Biochemist: The target is a DUF4157 domain-containing protein from Rhodobacterales.

Target sequence: MRLALVLLALTSVAACTRPLTPAEMALVAPLHGPTLDTAAARITRAPGVGLFPITFDARPRTTCRERIVPPMTGRITAPTAGIVLFNRLFVSTPAHLPDYAAPFGPDQRLDLPAAMFLVHELTHVWQWQNRDLTGYHPARAFGEQVAMDDPYLFDANTSAPFLSHGYEVQASLVEEYLCCASLDPNGARTDRLKQLLREVMPVAEPEAFARPVWVPHEDDLPNICN

Starting nanobody, numbered sequentially along the chain: EVQLVESGGGVVQPGGSLRLSCAASAFTDKLGNMYWYRQAAGIERELIASIKNDGTIDYVKSVKGRFTISRDNSENTMYLQMNSLRAEDTGLYYCAKGPVFFPGGLLISNDEPKYWGQGTLVTVSS

Structure prediction before any mutation:
Amino acid sequence: MRLALVLLALTSVAACTRPLTPAEMALVAPLHGPTLDTAAARITRAPGVGLFPITFDARPRTTCRERIVPPMTGRITAPTAGIVLFNRLFVSTPAHLPDYAAPFGPDQRLDLPAAMFLVHELTHVWQWQNRDLTGYHPARAFGEQVAMDDPYLFDANTSAPFLSHGYEVQASLVEEYLCCASLDPNGARTDRLKQLLREVMPVAEPEAFARPVWVPHEDDLPNICN
Amino acid sequence: EVQLVESGGGVVQPGGSLRLSCAASAFTDKLGNMYWYRQAAGIERELIASIKNDGTIDYVKSVKGRFTISRDNSENTMYLQMNSLRAEDTGLYYCAKGPVFFPGGLLISNDEPKYWGQGTLVTVSS
């Protein structure tokens, strides 16, 4: 009985686990480059992820991340979409996709919010793989979450060194560069983020992100990363 | 663009049943809050059922107990099982979807529907 239950549990986890797709690897290559071993990364659908929501104040609409979505107000309670442990991204059932980077629709557009989610979470894998540099450990990342009101809140115009930021802000800065490079390649913030990220990873020039993209909110796109 | 395609509409007698399907295109279409609306001739669309990302289900009073909303994420499809159909259930049935947002590694679903299907006609005639 116990061996059969253990074998059934192991087969269930294996069925819910996948490597990165070719499109997902191509998405992160111009960001983390060889500093991220994408072959080691795994994505696991884990129904228990998101049972512990977090609550935060609506963030200022000063970032590309905030401006590509409809405005939010007041206190927001949201489930965690993913948790990274070592090389594995555990995603909630609602957040799980078979490919976060595959183009869709007749215009073959990248789903920019989905791509930004994957880049954010793979930056935690990058923090683990580069822990001699970042000091990353799951216990430290958890401590950050409990010590801060909103560990994802950041100054889009920061000039502070990349590694001086918390782990969630580091991941948010990488996803912000993807957003800015895709939507406002010549923006001042885009150039500033490129220089900041190049302290620790070989991000490509914005031209590498020239492709059709989809965003849920198009009203605030002009000069989104000035 | 997100595309939603309804099917399963048709003509049925009062007291009969129909099962509507809503197939979503593209990967991100499996996520977010999903809705069924209906529109009778000369009337604006009305929300009749919703299923949220967290599994919360709500119905308007006129269909509660008769209609059942469900979602199969492996097939990227939402369903509406309609039982004990009445003449006033006649109309064009639309599925709708709100966007899914991942700000800072979080899942936030907008409650306002942004994407709509073409509609499927349900006729309940005696």

Structural biologist: All structures and binding outcomes here are computed predictions, not measurements.

Biochemist: Should the first trial, p.Gly104Leu with p.Ile108Val in the binder's CDR3, go forward?

Structural biologist: No; it is predicted to undermine binding. Neither design has a reliable pose, so contacts cannot say why. The start remains the reference, our best design so far.

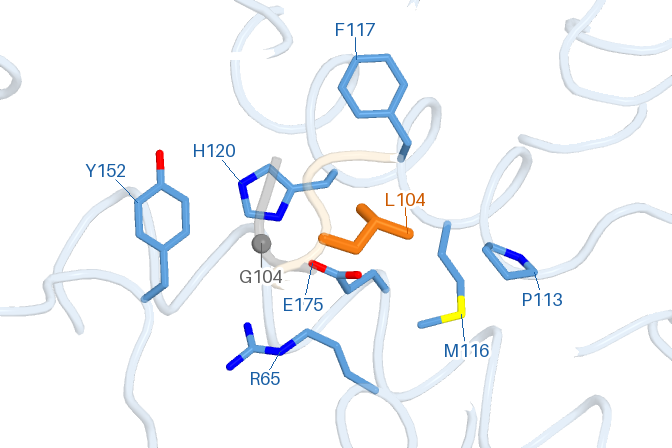
Binder p.Gly104Leu near target Arg65, Phe117 and Tyr152, with the old residue gray, the new orange and the target blue. These views use one predicted model apiece and draw its polar contacts as dashes; the text counts only contacts that most of the models share.

Biochemist: Summarise the consequence of p.Gly104Met with p.Tyr115Val, also in CDR3.

Structural biologist: Reduced predicted binding. The binder's placement is again too uncertain to explain it.

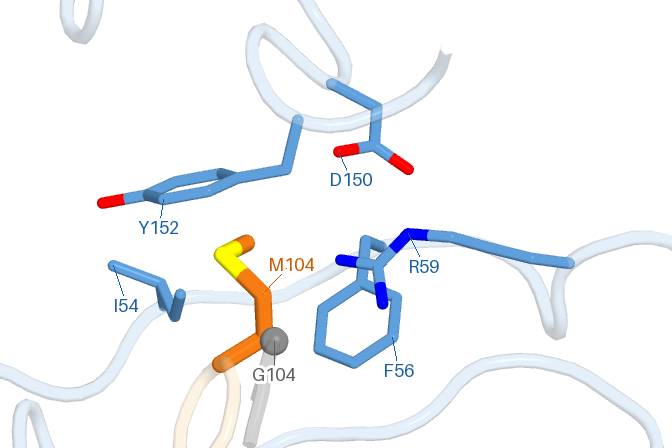
Binder p.Gly104Met near target Ile54, Phe56 and Tyr152, with the old binder overlaid on the new pose.

Biochemist: What is the effect of p.Gly104Ile alone?

Structural biologist: Negative, by prediction. The loop may need glycine's flexibility, but without a dependable pose that is conjecture.

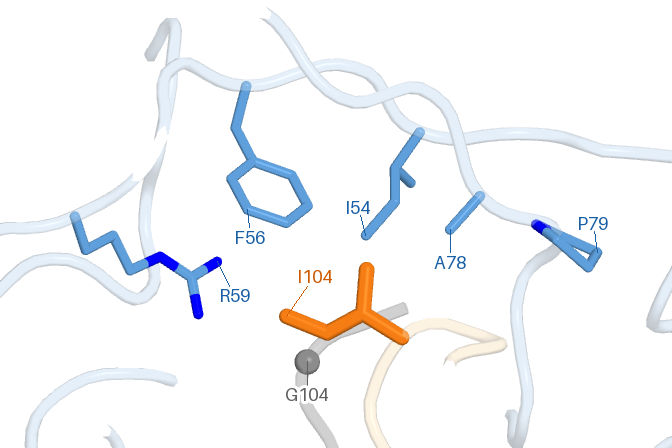
Binder p.Gly104Ile near target Ile54, Phe56 and Ala78, with the old binder overlaid on the new pose.

Biochemist: Does p.Thr28Arg in CDR1 with p.Pro103Tyr in CDR3 give a stronger partner?

Structural biologist: Yes, a far stronger predicted partner, and the new reference. The pose is now well defined. Binder Arg28 rests against target Phe104. Binder Tyr103 fits among target Phe56, Arg65, Glu66, Val69 and Met72, hydrogen-bonding to Arg59 and Glu66. A ring with a hydroxyl plausibly suits this partly greasy, partly charged patch, though the two replacements are not separated here.

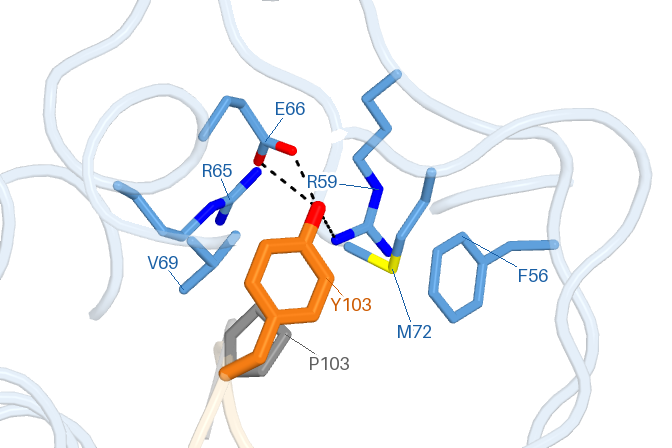
Binder p.Pro103Tyr with target Phe56, Arg59 and Glu66.

Biochemist: Should p.Arg28Ala with p.Asp29Arg, both in CDR1, be carried forward?

Structural biologist: Yes; the pair boosts modelled binding and becomes the reference. Binder Ala28 gives up target Phe104, and binder Lys114 loses a hydrogen bond to target Pro216. But where Asp29 has no stable contact, Arg29 reaches target Phe104, bonds to the Asp99 backbone and forms a salt bridge with Asp111. Removing an acid near these target acids may also help.

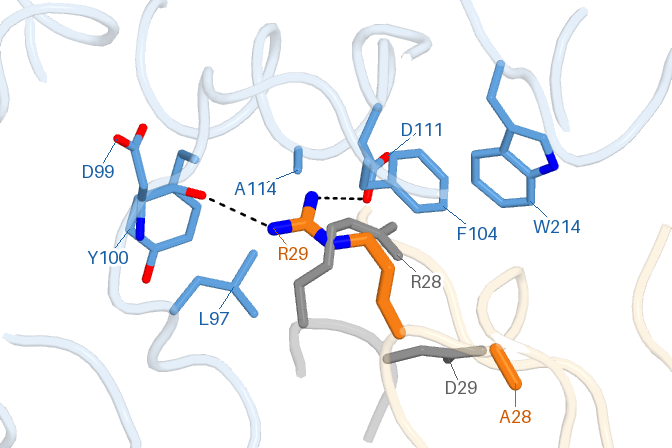
Binder p.Asp29Arg and p.Arg28Ala with target Asp99, Phe104 and Asp111.

Biochemist: Sum up p.Phe101Tyr with p.Lys114Asp in CDR3.

Structural biologist: Essentially unaltered predicted binding, so the reference stays. Binder Tyr101 keeps phenylalanine's contacts with target Val69, Pro70 and Pro216 and adds Met72, which binder Ile108 also reaches. Binder Lys114 only grazes the target, so Asp114, with no lasting contact, perhaps forfeits little.

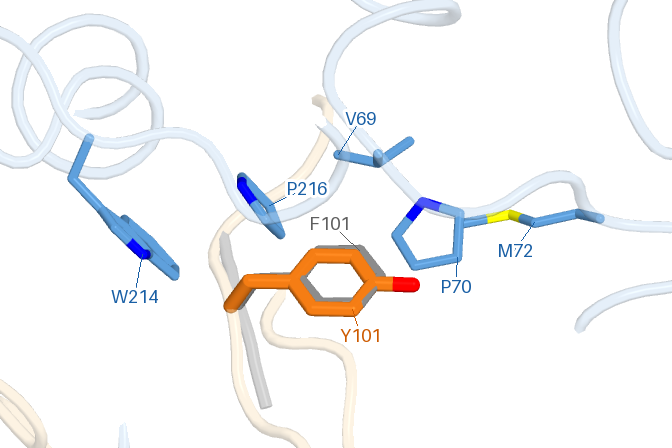
Binder p.Phe101Tyr with target Val69, Pro70, Met72 and Pro216.

Biochemist: What is the effect of p.Met34Ser in CDR1 with p.Tyr103Asp?

Structural biologist: Negative, in the predictions. Binder position 34 makes no steady contact either way. Binder Asp103 forms salt bridges with target Arg59 and Arg65 but loses all of tyrosine's packing, suggesting that charge pairing cannot replace the ring.

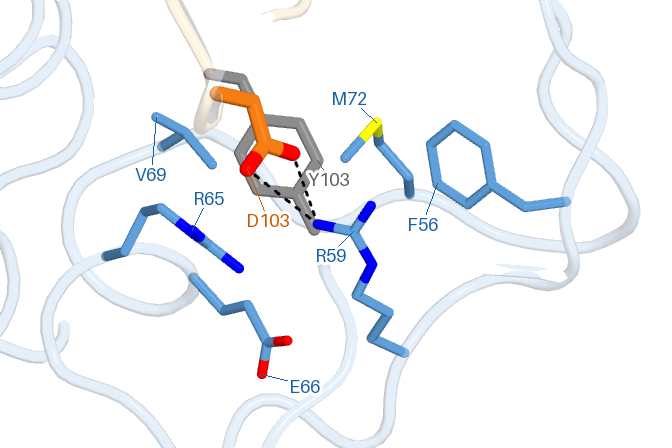
Binder p.Tyr103Asp with target Phe56, Arg59 and Arg65.

Biochemist: Could you check whether p.Ala26Gly with p.Arg29Ile, in CDR1, makes a stronger partner?

Structural biologist: It makes a weaker one, as modelled. Binder Gly26 trades alanine's glancing contacts for a backbone hydrogen bond to target Trp214. Binder Ile29 loses all of arginine's contacts, and binder Lys30 loses its bond to target Pro94. Neither replacement can be blamed alone.

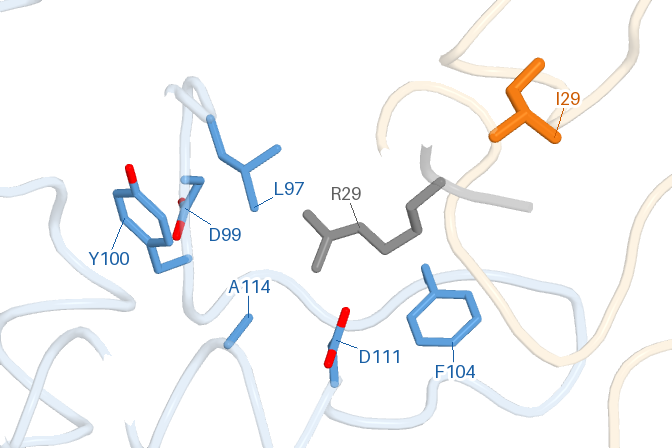
Binder p.Arg29Ile with target Asp99, Phe104 and Asp111.

Biochemist: Should p.Arg29Asn go forward?

Structural biologist: Optional; predicted binding is about the same, and the reference keeps arginine. Binder Asn29 merely brushes target Leu97, Phe104 and Asp111, so arginine's salt bridge appears dispensable.

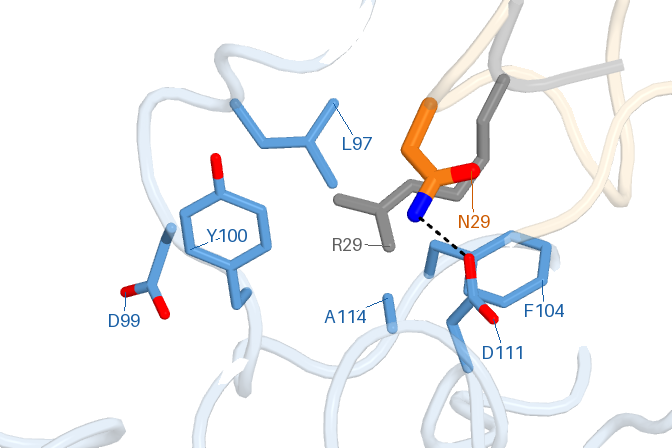
Binder p.Arg29Asn with target Leu97, Phe104 and Asp111.

Biochemist: Summarise the consequence of p.Asn110Trp in CDR3.

Structural biologist: Enhanced predicted binding, making this the reference. Binder Asn110 has no persistent contact, whereas Trp110 lies against target Pro70 and Met72. Its broad ring probably helps by covering these nonpolar side chains. Elsewhere, binder Phe27, Pro99 and Phe101 gain packing, while Arg29 loses some.

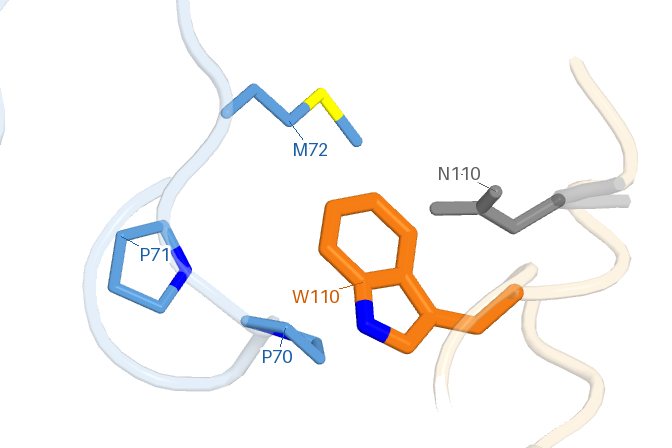
Binder p.Asn110Trp with target Pro70, Pro71 and Met72.

Biochemist: Briefly, what is the effect of p.Phe101Ile with p.Tyr103Glu?

Structural biologist: Strongly negative, by prediction. Binder Ile101 keeps most of phenylalanine's contacts but misses target Met72. Binder Glu103 pairs with target Arg59 and Arg65, yet loses Phe56 and Met72 and sits close to Glu66. Charge repulsion may compound the lost packing.

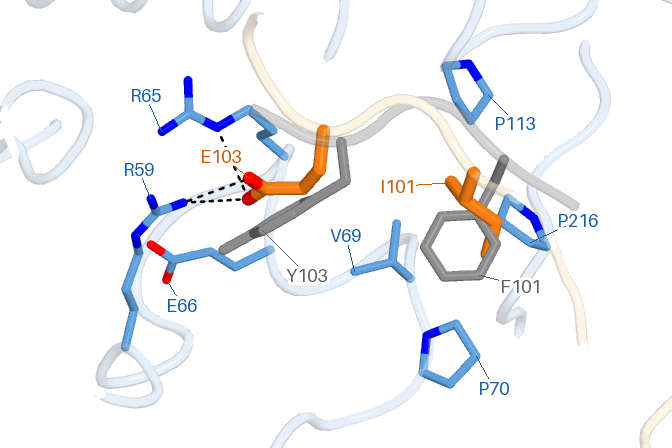
Binder p.Tyr103Glu and p.Phe101Ile with target Arg59, Arg65, Glu66 and Pro70.

Biochemist: Does p.Arg29Ile with p.Trp110Arg give a stronger partner than the reference?

Structural biologist: No, a weaker one is predicted. Binder Ile29 touches target Leu97 instead of bonding to Asp99 and Asp111. Binder Arg110 only skims the patch that tryptophan covers. Either loss could contribute.

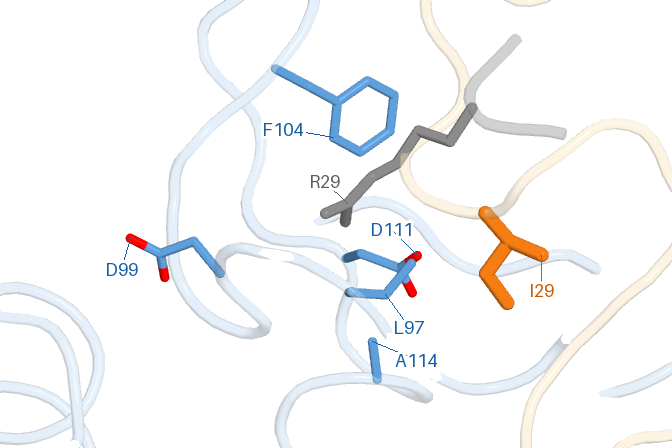
Binder p.Arg29Ile with target Leu97, Asp99 and Asp111.

Biochemist: Should p.Trp110Glu be taken forward?

Structural biologist: No; it is expected to undermine binding. Binder Glu110 scarcely reaches target Pro70 and loses Met72, while binder Pro99 leaves target Pro216. This supports a preference for a large nonpolar surface here.

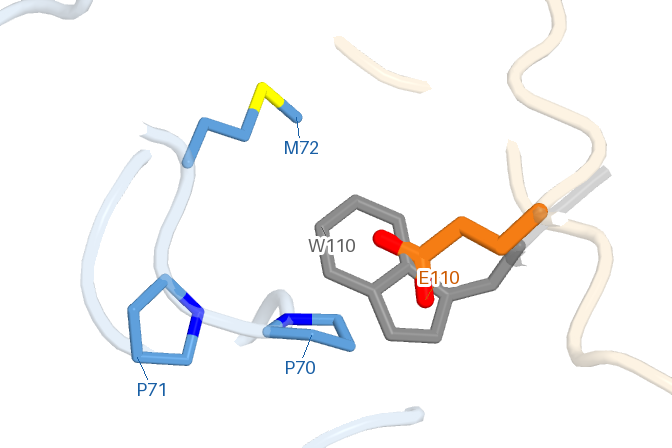
Binder p.Trp110Glu with target Pro70, Pro71 and Met72.

Biochemist: Sum up p.Phe101Leu with p.Leu106Gln in CDR3.

Structural biologist: Greatly reduced predicted binding. Binder Leu101 gains target Trp214 but loses Met72 and Pro113. Binder Gln106 keeps target Ile54 and Ala78 but loses Phe56. A polar amide probably suits that greasy patch poorly, though each replacement's share is unknown.

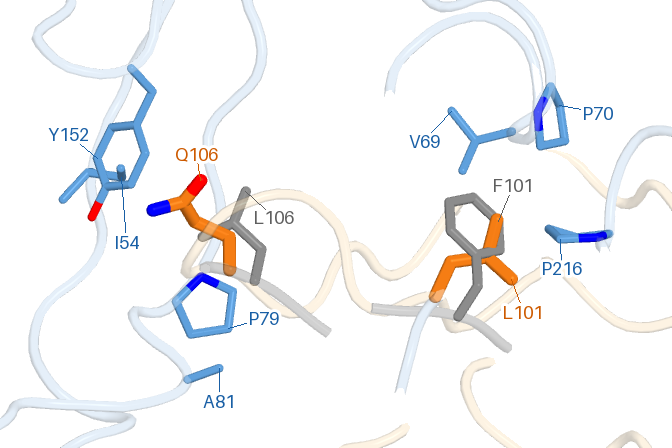
Binder p.Phe101Leu and p.Leu106Gln with target Ile54, Val69, Pro70 and Pro216.

Biochemist: What does p.Phe27Tyr in CDR1 with p.Phe102Arg in CDR3 do to binding?

Structural biologist: Weakens it, as computed. Binder Tyr27 retains target Phe104 and Gly105 but not Pro106. Binder Phe102 occupies a largely hydrophobic pocket, where Arg102 bonds to the target's Ala95 backbone but loses Ala81, Tyr100 and Pro113. Placing a charge there is probably costly.

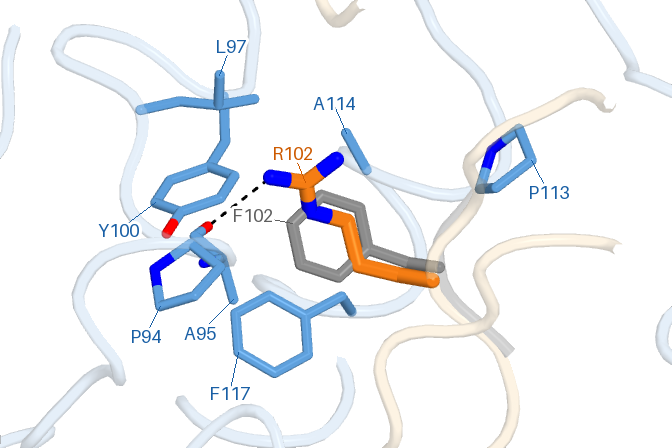
Binder p.Phe102Arg with target Ala95, Leu97, Tyr100 and Phe117.

Biochemist: Does p.Tyr103Leu with p.Leu106His make a stronger partner?

Structural biologist: No, a weaker one in the model. Binder His106 preserves leucine's contacts and adds a hydrogen bond to the target's Pro79 backbone. Binder Leu103 loses target Phe56 and the bonds to Arg59 and Glu66, a plausible cause, though not isolated.

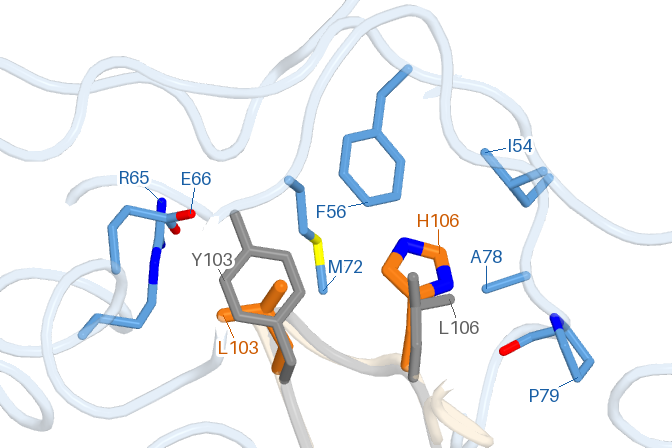
Binder p.Tyr103Leu and p.Leu106His with target Phe56, Glu66 and Pro79.

Biochemist: Should p.Tyr103Asp go forward on its own?

Structural biologist: No; it lowers predicted binding. Binder Asp103 exchanges tyrosine's packing and hydrogen bonds for a salt bridge with target Arg59, and binder Phe102 slips off target Leu97. This time the loss traces to one replacement.

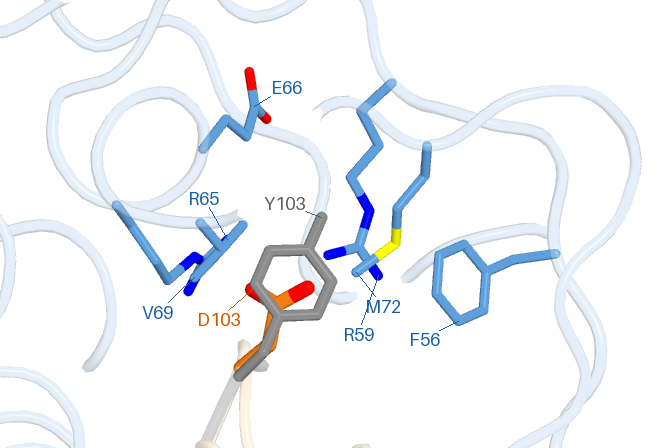
Binder p.Tyr103Asp with target Arg59, Glu66 and Met72.

Biochemist: Which design is best overall?

Structural biologist: The reference carrying p.Thr28Ala, p.Asp29Arg, p.Pro103Tyr and p.Asn110Trp. It has a confidently modelled interface and is predicted to bind far better than the start.

Its sequence: EVQLVESGGGVVQPGGSLRLSCAASAFARKLGNMYWYRQAAGIERELIASIKNDGTIDYVKSVKGRFTISRDNSENTMYLQMNSLRAEDTGLYYCAKGPVFFYGGLLISWDEPKYWGQGTLVTVSS

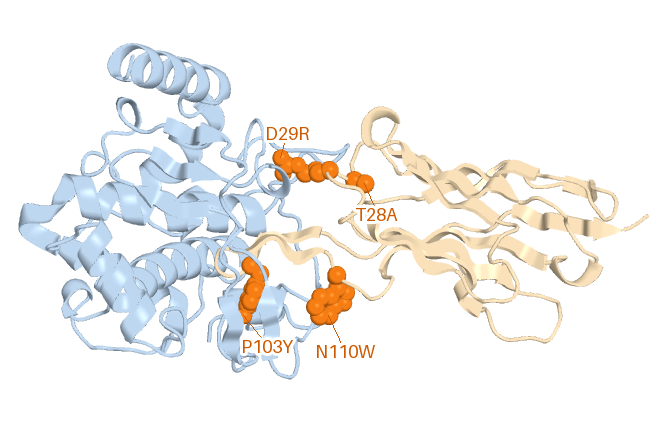
The whole final complex, target pale blue and binder pale orange, with side chains that differ from the start as orange spheres.

Biochemist: What does this target want from a binder?

Structural biologist: The predictions favor an aromatic, hydrophobic CDR3. Binder Tyr103 combines ring packing with hydrogen bonds to target Arg59 and Glu66, and binder Trp110 covers target Pro70 and Met72. Single replacements support both. Paired ones suggest keeping an aromatic ring at binder position 101 against target Val69 and Pro216, binder Phe102 beside target Leu97 and Phe117, and binder Leu106 against target Ile54 and Phe56.

In CDR1, binder Phe27 lies on target Phe104, and binder position 29 accepts arginine or asparagine near the target's acids. The predictions disfavor acids at binder positions 103 and 110 and, less certainly, arginine at 102 or 110, isoleucine at 29, and bulky replacements for Gly104, which are seen only in the starting design. Above all, they favor keeping aromatic packing over trading it for a salt bridge.